The target is a GNAT family acetyltransferase from Ligilactobacillus salivarius.

Target sequence: MKEVEDLIIRKLSSNDLNDFREIITQKEVARMAGFAPVSSFASFYLSQMLQNGAWGLVVNKKVVGVICIYDLPVKNSNKKTGEIGFILNQNYWYRGYMSKAIREICSHVKEDYSQIKAITLVDNIASKKVLERNDFYFSETIMDNDEEKNIFLRNL

Starting minibinder sequence: ESRVEKVRRLIEEVKSARGLPEVAEVLEKIELIELNSFDDPNFKMKSELKAIEDAKNMDVKIEVKAGGLRTRYRIKVKDDKAELVSETTTPLN

Predicted structure:
């Protein structure tokens, strides 16, 4: 039996600034998420996360990760498509925290979206594994700003 | 000093900041106003930062709604200097 102990998922808050700053100043996390890894910009990025209703992943009273789902425009459908973005503190990688969190959040929002999209850099193997474990399937590779990115989709 | 006045003062500070660390520190002070004002019915602020080329070039948009007015600031950070590209104030209705 595999369990991810001590994980709590809650809405991110302005009081989480110091924990959030730690995550986005980790260079590899920032690179894959498109953040500038500058400590003084953390409050700016946190404000953007709060505006988008971000969830915080909490382990032992510390926010170690963030998940957002952004609404995407749909052309002629009464169903919504969302784009999921997620980051995790490097010290907490490879422990199943993000896989469990995405599973719970996708279950939580299943009535709000018919499909969720994720976009990752092609060399982001960790995110690829997390997505595939959570029933996302590879759709295509695109070129965006001279970077190759994979699009993954999940039907809810 | 009102939150509107504080934003204005910090915008002037960012224009004279020297080097990316100083620019970033003043921008953080501006963002702390937003973080500390979510429950203020008379002051709404929304901000967006878009990093270009590893954060050495940035496009910063700030919108303040207060006193029946909307003020939009556009700041470009290039070559370790900040420039106020535009400031536009319009009525909310």
């Amino acid at each position: 039996m595999k369990e991810v102990e001590d994980l709590i998922i809650r809405k991110l808050s302005s009081n989480d600034l110091n924990d959030f700053r730690e995550i986005i100043t980790q260079k590899e996390v920032a690179r894959m998420a498109g953040f500038a890894p500058v400590s003084s910009f953390a409050s700016f990025y946190l404000s953007q996360m709060l505006q988008n209703g971000a969830w915080g992943l909490v382990v032992n009273k510390k926010v170690v990760g963030v998940i957002c789902i952004y609404d995407l425009p749909v052309k002629n459908s009464n169903k919504k498509t969302g784009e999921i973005g997620f980051i995790l503190n490097q010290n907490y990688w490879y422990r199943g925290y993000m896989s469990k969190a995405i599973r719970e959040i996708c279950s939580h929002v299943k009535e709000d979206y018919s499909q969720i999209k994720a976009i990752t850099l092609v060399d982001n193997i960790a995110s690829k594994k997390v997505l595939e474990r959570n029933d996302f399937y590879f759709s295509e590779t695109i070129m965006d700003n001279d970077e190759e990115k994979n699009i993954f989709l999940r039907n809810l | 000093e009102s939150r509107v006045e504080k934003v204005r003062r910090l915008i002037e500070e960012v224009k004279s900041a020297r080097g990316l660390p100083e620019v970033a520190e003043v921008l953080e002070k501006i963002e702390l106003i937003e973080l500390n004002s979510f429950d203020d019915p008379n002051f709404k602020m929304k901000s967006e930062l878009k990093a270009i080329e590893d954060a050495k070039n940035m496009d910063v948009k700030i919108e303040v709604k207060a006193g029946g007015l909307r003020t939009r600031y556009r700041i470009k950070v290039k070559d370790d200097k900040a420039e106020l590209v535009s400031e536009t104030t319009t009525p909310l209705n």

All structures and binding effects described here are computed, not measured.

## Variant 1

Problem: Rate L49->I, in the binder's first strand, for predicted binding: helps, hurts, or neutral?

Solution: It hurts. Neither the starting design nor this variant can be placed reliably on the target, so there are no contacts to explain why. The starting sequence remains the working design.

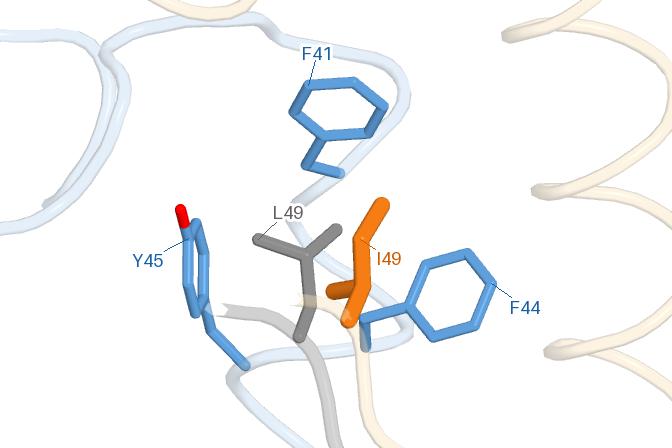
Binder edit L49->I near target F41, F44 and Y45, with the old side chain gray, the new one orange and target residues blue. Throughout, dashed lines are the polar contacts of just the one model drawn; a bond that most other predictions lack is treated as absent in the text.

## Variant 2

Problem: How is the computed favourability of binding affected by S47->A and L49->S, both in the binder's first strand?

Solution: It goes down. One edit removes a hydroxyl and the other trades a hydrophobic side chain for a small polar one, but the binding geometry is still uncertain and their effects cannot be separated. Neither is kept.

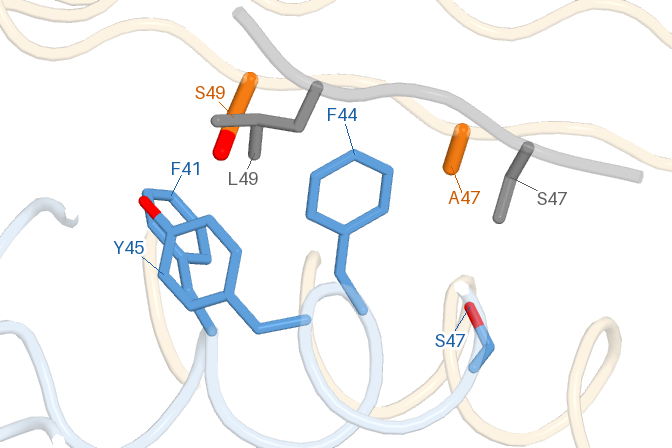
Binder edits S47->A and L49->S, with target F41, F44, Y45 and S47.

## Variant 3

Problem: Is F38->L, in a binder loop, a predicted upgrade over the working design?

Solution: No, it's a sideways move. The leucine is modelled just grazing target L50, and there is no dependable placement of the phenylalanine to compare it with. The working design stays as it is.

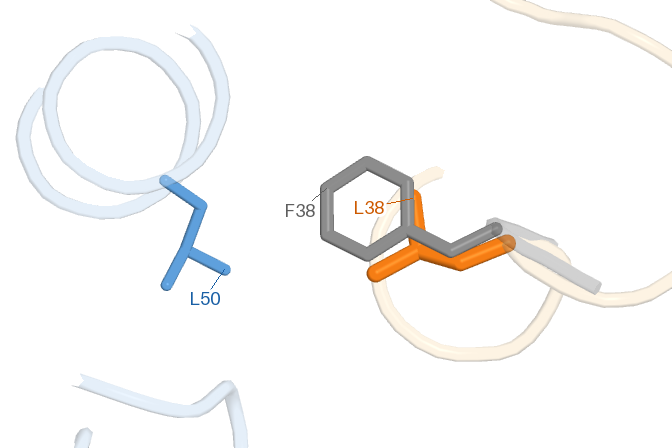
Binder edit F38->L beside target L50.

## Variant 4

Problem: Is E31->S, in the binder's second helix, expected to increase affinity for the target?

Solution: Yes, a large increase is expected. Where the glutamate version has no well-defined position on the target, the serine hydrogen-bonds to target S43 and rests against both S43 and F44. A carboxylate is costly to bury beside an aromatic ring, so removing the charge plausibly lets the helix settle onto this surface. E31->S enters the working design.

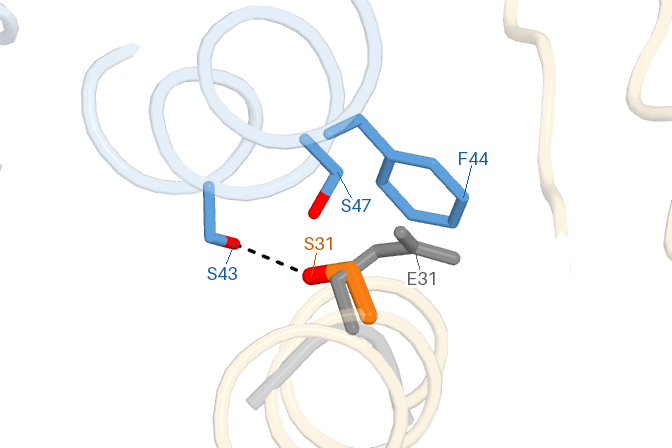
Binder edit E31->S, with target S43, F44 and S47.

## Variant 5

Problem: Should V60->K, in the binder's second strand, go into an affinity-maturation round?

Solution: No; it is predicted to undermine binding. Valine sits against target F44, whereas lysine only brushes it. Binder L27 also loses its contact with that ring, and binder S31 its hydrogen bond to target S43. A new hydrogen bond from binder E34 to target Q48 and packing of binder A51 against target F41 apparently do not compensate. The working design keeps V60.

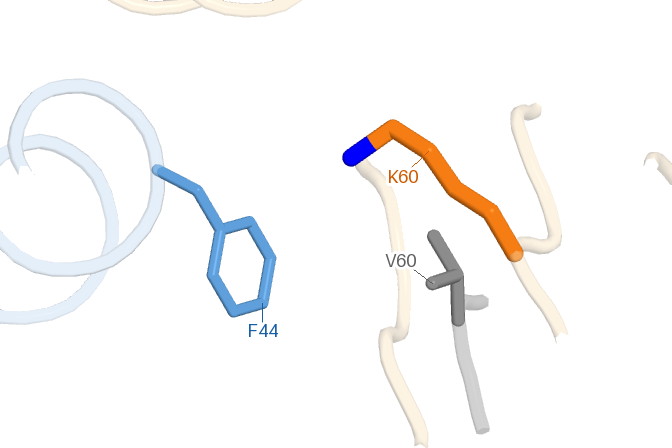
Binder edit V60->K beside target F44.

## Variant 6

Problem: If you tried A24->L in the binder's second helix together with F38->L in the loop, what would you anticipate for binding?

Solution: An improvement is predicted. Binder A24 hardly reaches target S40 and F41, but the longer leucine presses against F41. Binder L38 keeps the phenylalanine's contact with target L50 and adds Q51. Elsewhere, binder A51 meets target F41, while binder L27 leaves target F44.

Better cover for the F41 ring is a reasonable explanation, though neither edit is tested alone on this background. Both are carried forward.

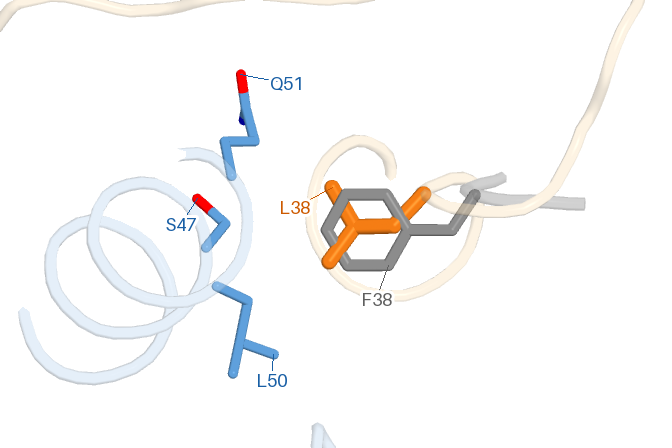
Binder edit F38->L, with target S47, L50 and Q51.

## Variant 7

Problem: Rate M45->R with E48->N, in the binder's first strand: helps, hurts, or neutral?

Solution: The pair hurts predicted binding badly. Beforehand, binder M45 only skims target Q51, and binder E48 only skims target F44 and Q48; afterwards, the binder has no reliable placement at all. The edits make the strand more positive, but such light contacts do not explain so large a loss. Both are dropped.

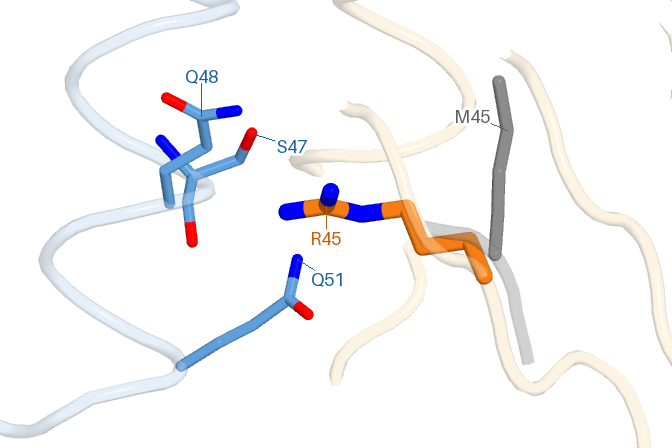
Binder edit M45->R, with the variant overlaid on the earlier design's pose, near target S47, Q48 and Q51.

## Variant 8

Problem: How does the modelled favourability of binding respond to L32->Q and L35->V, in the binder's second helix?

Solution: It goes down sharply. Binder L32 leans on target S43, which glutamine scarcely touches. Binder L35 spans target S14, L17, S43, L46 and S47, while the shorter valine keeps the serines and misses the leucines. Binder A51 also loses target F41. Lost hydrophobic packing is a likely cause, although this variant alone cannot divide the blame. The working design keeps both leucines.

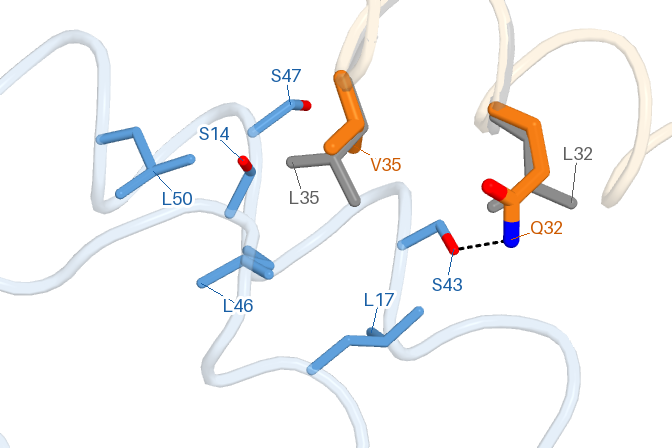
Binder edits L32->Q and L35->V, with target S14, L17, S43, L46, S47 and L50.

## Variant 9

Problem: Is the binder edit L32->M an upgrade over the working design for predicted binding?

Solution: No, the two come out about level. Methionine preserves the contact with target S43 and extends to target L17. It seems a fair hydrophobic substitute for leucine, but an added contact need not bring an added benefit. Binder L32 stays.

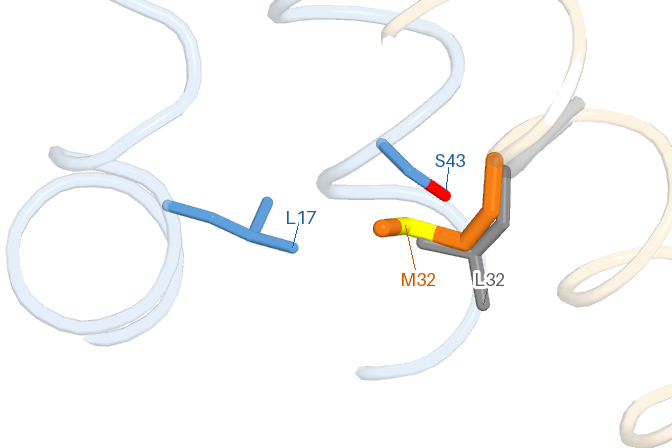
Binder edit L32->M, with target L17 and S43.

## Variant 10

Problem: Is L35->V on its own expected to increase the binder's affinity?

Solution: No; a large decrease is expected. Valine again touches target S14, S43 and S47 but falls short of L17 and L46. This edit is therefore enough to cause a heavy loss without L32->Q. Leucine's reach to the hydrophobic side chains probably matters, and beta-branched valine is also less comfortable in a helix. The edit is set aside.

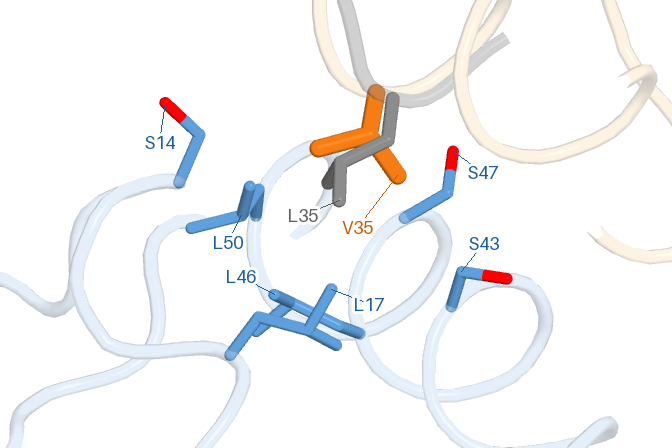
Binder edit L35->V among target S14, L17, S43, L46, S47 and L50.

## Variant 11

Problem: Should E28->Q in the binder's second helix and E48->D in its first strand go into affinity maturation?

Solution: No; together they are predicted to weaken binding severely. Binder E28 forms a salt bridge with target R21 and lies against target S40. Glutamine, similar in shape but uncharged, retains only the S40 contact. At binder position 48, aspartate keeps a faint contact with target Q48 and loses one with F44.

The broken salt bridge is the natural suspect, but it is not isolated, and variant 7 also alters binder E48 and fares poorly. Both glutamates remain.

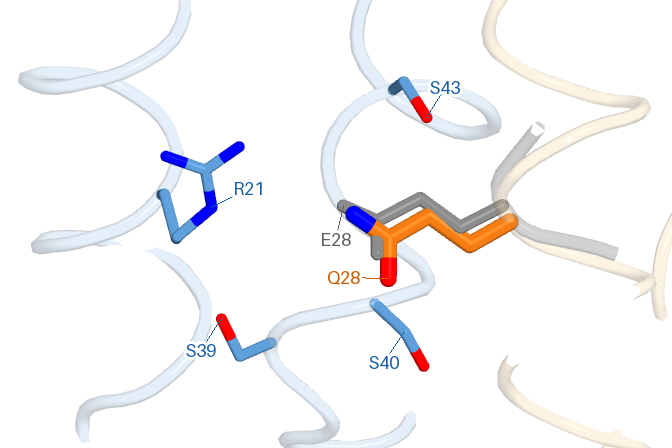
Binder edit E28->Q, with target R21, S39, S40 and S43.

## Variant 12

Problem: If you tried L24->S in the binder's second helix, what outcome would you anticipate?

Solution: A decline in predicted binding. Leucine lies against target F41, while serine, like the earlier alanine, makes only glancing contact with S40 and F41. The interface also shifts: binder L27 and V60 gain target F44, but binder L32 loses target S43, binder L38 loses target Q51, and binder S47 loses its backbone hydrogen bond to target Q48. Position 24 appears to prefer a larger hydrophobic side chain, and L24 is retained.

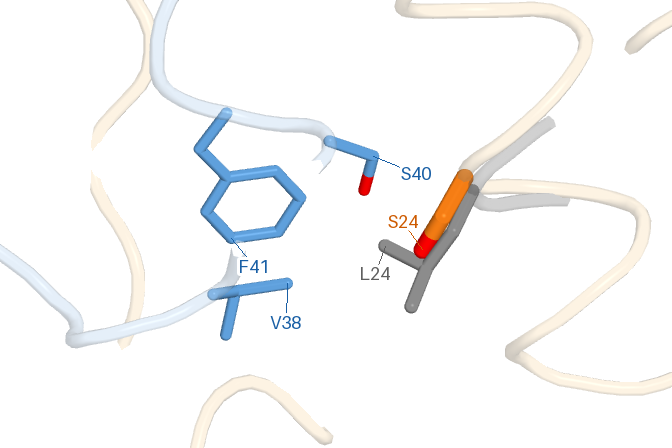
Binder edit L24->S, with target V38, S40 and F41.

## Variant 13

Problem: Rate L49->I on the present working design: helps, hurts, or neutral?

Solution: It is about neutral for predicted binding. Both isomers nestle against target F41 and F44, presumably offering the rings a similar nonpolar surface. The same edit hurts in variant 1, so its effect depends on the surrounding design. Binder L49 stays.

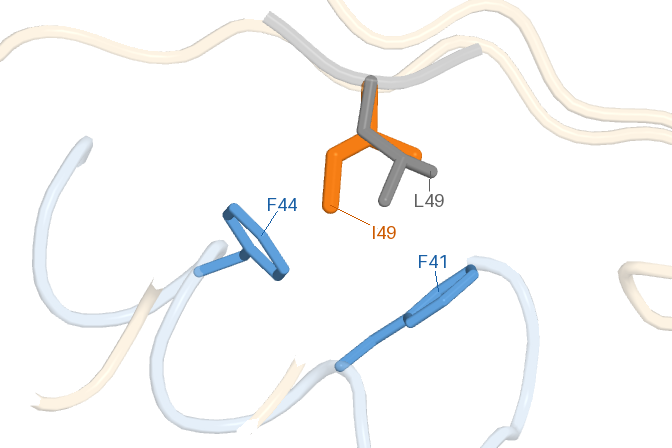
Binder edit L49->I beside target F41 and F44.

## Variant 14

Problem: How is the computed favourability of binding affected by the binder edits L35->E and L49->I?

Solution: It falls steeply. The variant has no trustworthy placement on the target. Because L49->I alone changes little on this background, L35->E is the probable cause: it would put a charge where leucine meets target L17 and L46. Neither edit is adopted.

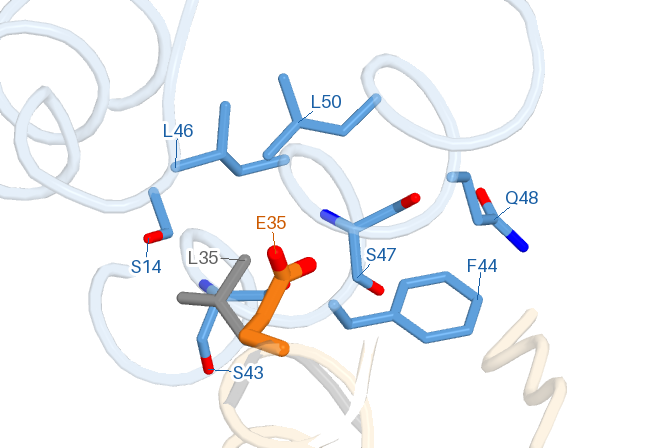
Binder edit L35->E, with the variant overlaid on the earlier design's pose, near target S14, S43, L46, S47 and L50.

## Variant 15

Problem: Is L35->A, combined with A55->L in a binder loop, a predicted upgrade over the working design?

Solution: No, it's a major downgrade. In the working design, binder L35 covers the patch around target L17 and L46, and binder A55 touches target F41. With the edits, the binding geometry becomes uncertain. Shortening position 35 to alanine could account for this, given the valine result, so the effect of A55->L is unknown. Both edits are discarded.

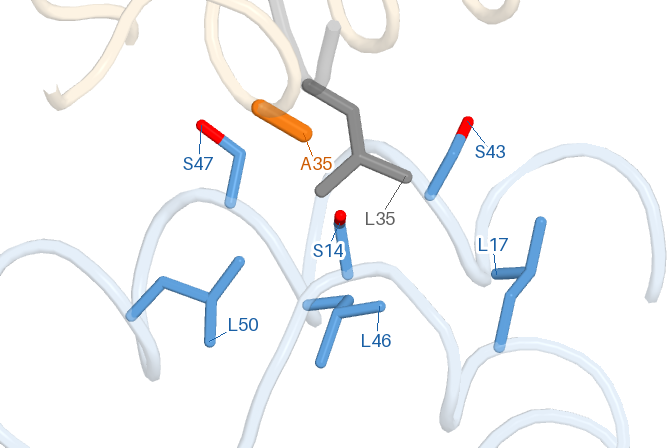
Binder edit L35->A, with target S14, L17, S43, L46, S47 and L50.

## Variant 16

Problem: Is S31->F, in the binder's second helix, expected to increase affinity?

Solution: Yes, an increase is expected. Phenylalanine gives up serine's hydrogen bond to target S43, but stays against S43 and F44 and now reaches F41. Hydrogen bonds from binder E34 to target Q51 and from the backbone contact between binder S47 and target Q48 also disappear.

Packing among aromatic rings seems to outweigh these polar losses. Since both a small serine and a bulky phenylalanine improve on glutamate, its drawback is more likely charge than size. S31->F joins the working design.

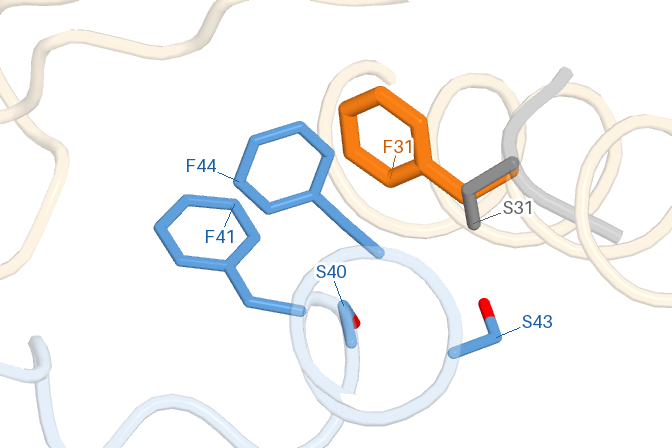
Binder edit S31->F, with target S40, F41, S43 and F44.

## Variant 17

Problem: Should L49->S, in the binder's first strand, go into an affinity-maturation round?

Solution: No; it greatly undermines modelled binding. Leucine contacts target F41 and F44, whereas serine holds only F44. Binder L24 and A55 lose their packing against target F41 too, suggesting that binder L49 supports a whole cluster around that ring. The leucine is kept.

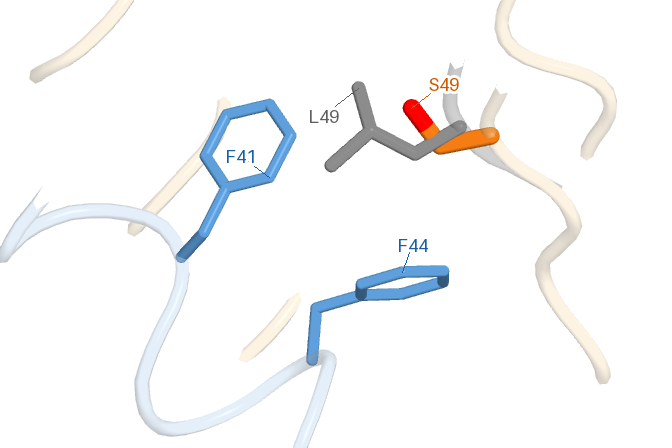
Binder edit L49->S beside target F41 and F44.

## What this target wants

The best design overall comes from variant 16. It carries A24->L, E31->F (by way of serine) and F38->L, has a confidently modelled interface, and is predicted to bind far better than the start.

Final sequence: ESRVEKVRRLIEEVKSARGLPEVLEVLEKIFLIELNSLDDPNFKMKSELKAIEDAKNMDVKIEVKAGGLRTRYRIKVKDDKAELVSETTTPLN

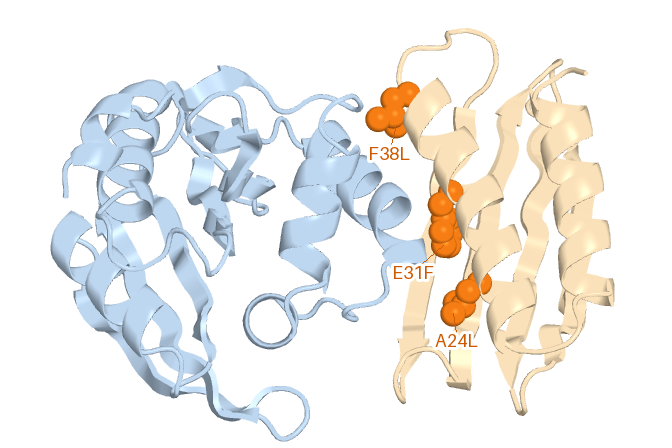
The final complex, with the target pale blue, the binder pale orange and the side chains that differ from the start as orange spheres.

The predictions favour hydrophobic cover for the target helix bearing F41 and F44. Binder F31 and L49 contact both rings, while binder L24, A51, A55 and M58 gather around target F41. Phenylalanine is the best residue tried at binder position 31, and leucine at position 24. Position 49 takes leucine or, once the interface is established, isoleucine.

They also strongly favour leucine at binder position 35, where it reaches target L17 and L46; every variant replacing it fares far worse. Binder L38 extends the interface to target L50 and Q51, and binder position 32 accepts leucine or methionine. Binder E28, which pairs with target R21, looks worth preserving, as does binder E48, although the evidence for each comes from paired edits.

On the binder, the predictions argue against glutamate at 31 or 35, lysine at 60, serine at 24 or 49, and a shorter side chain at 35.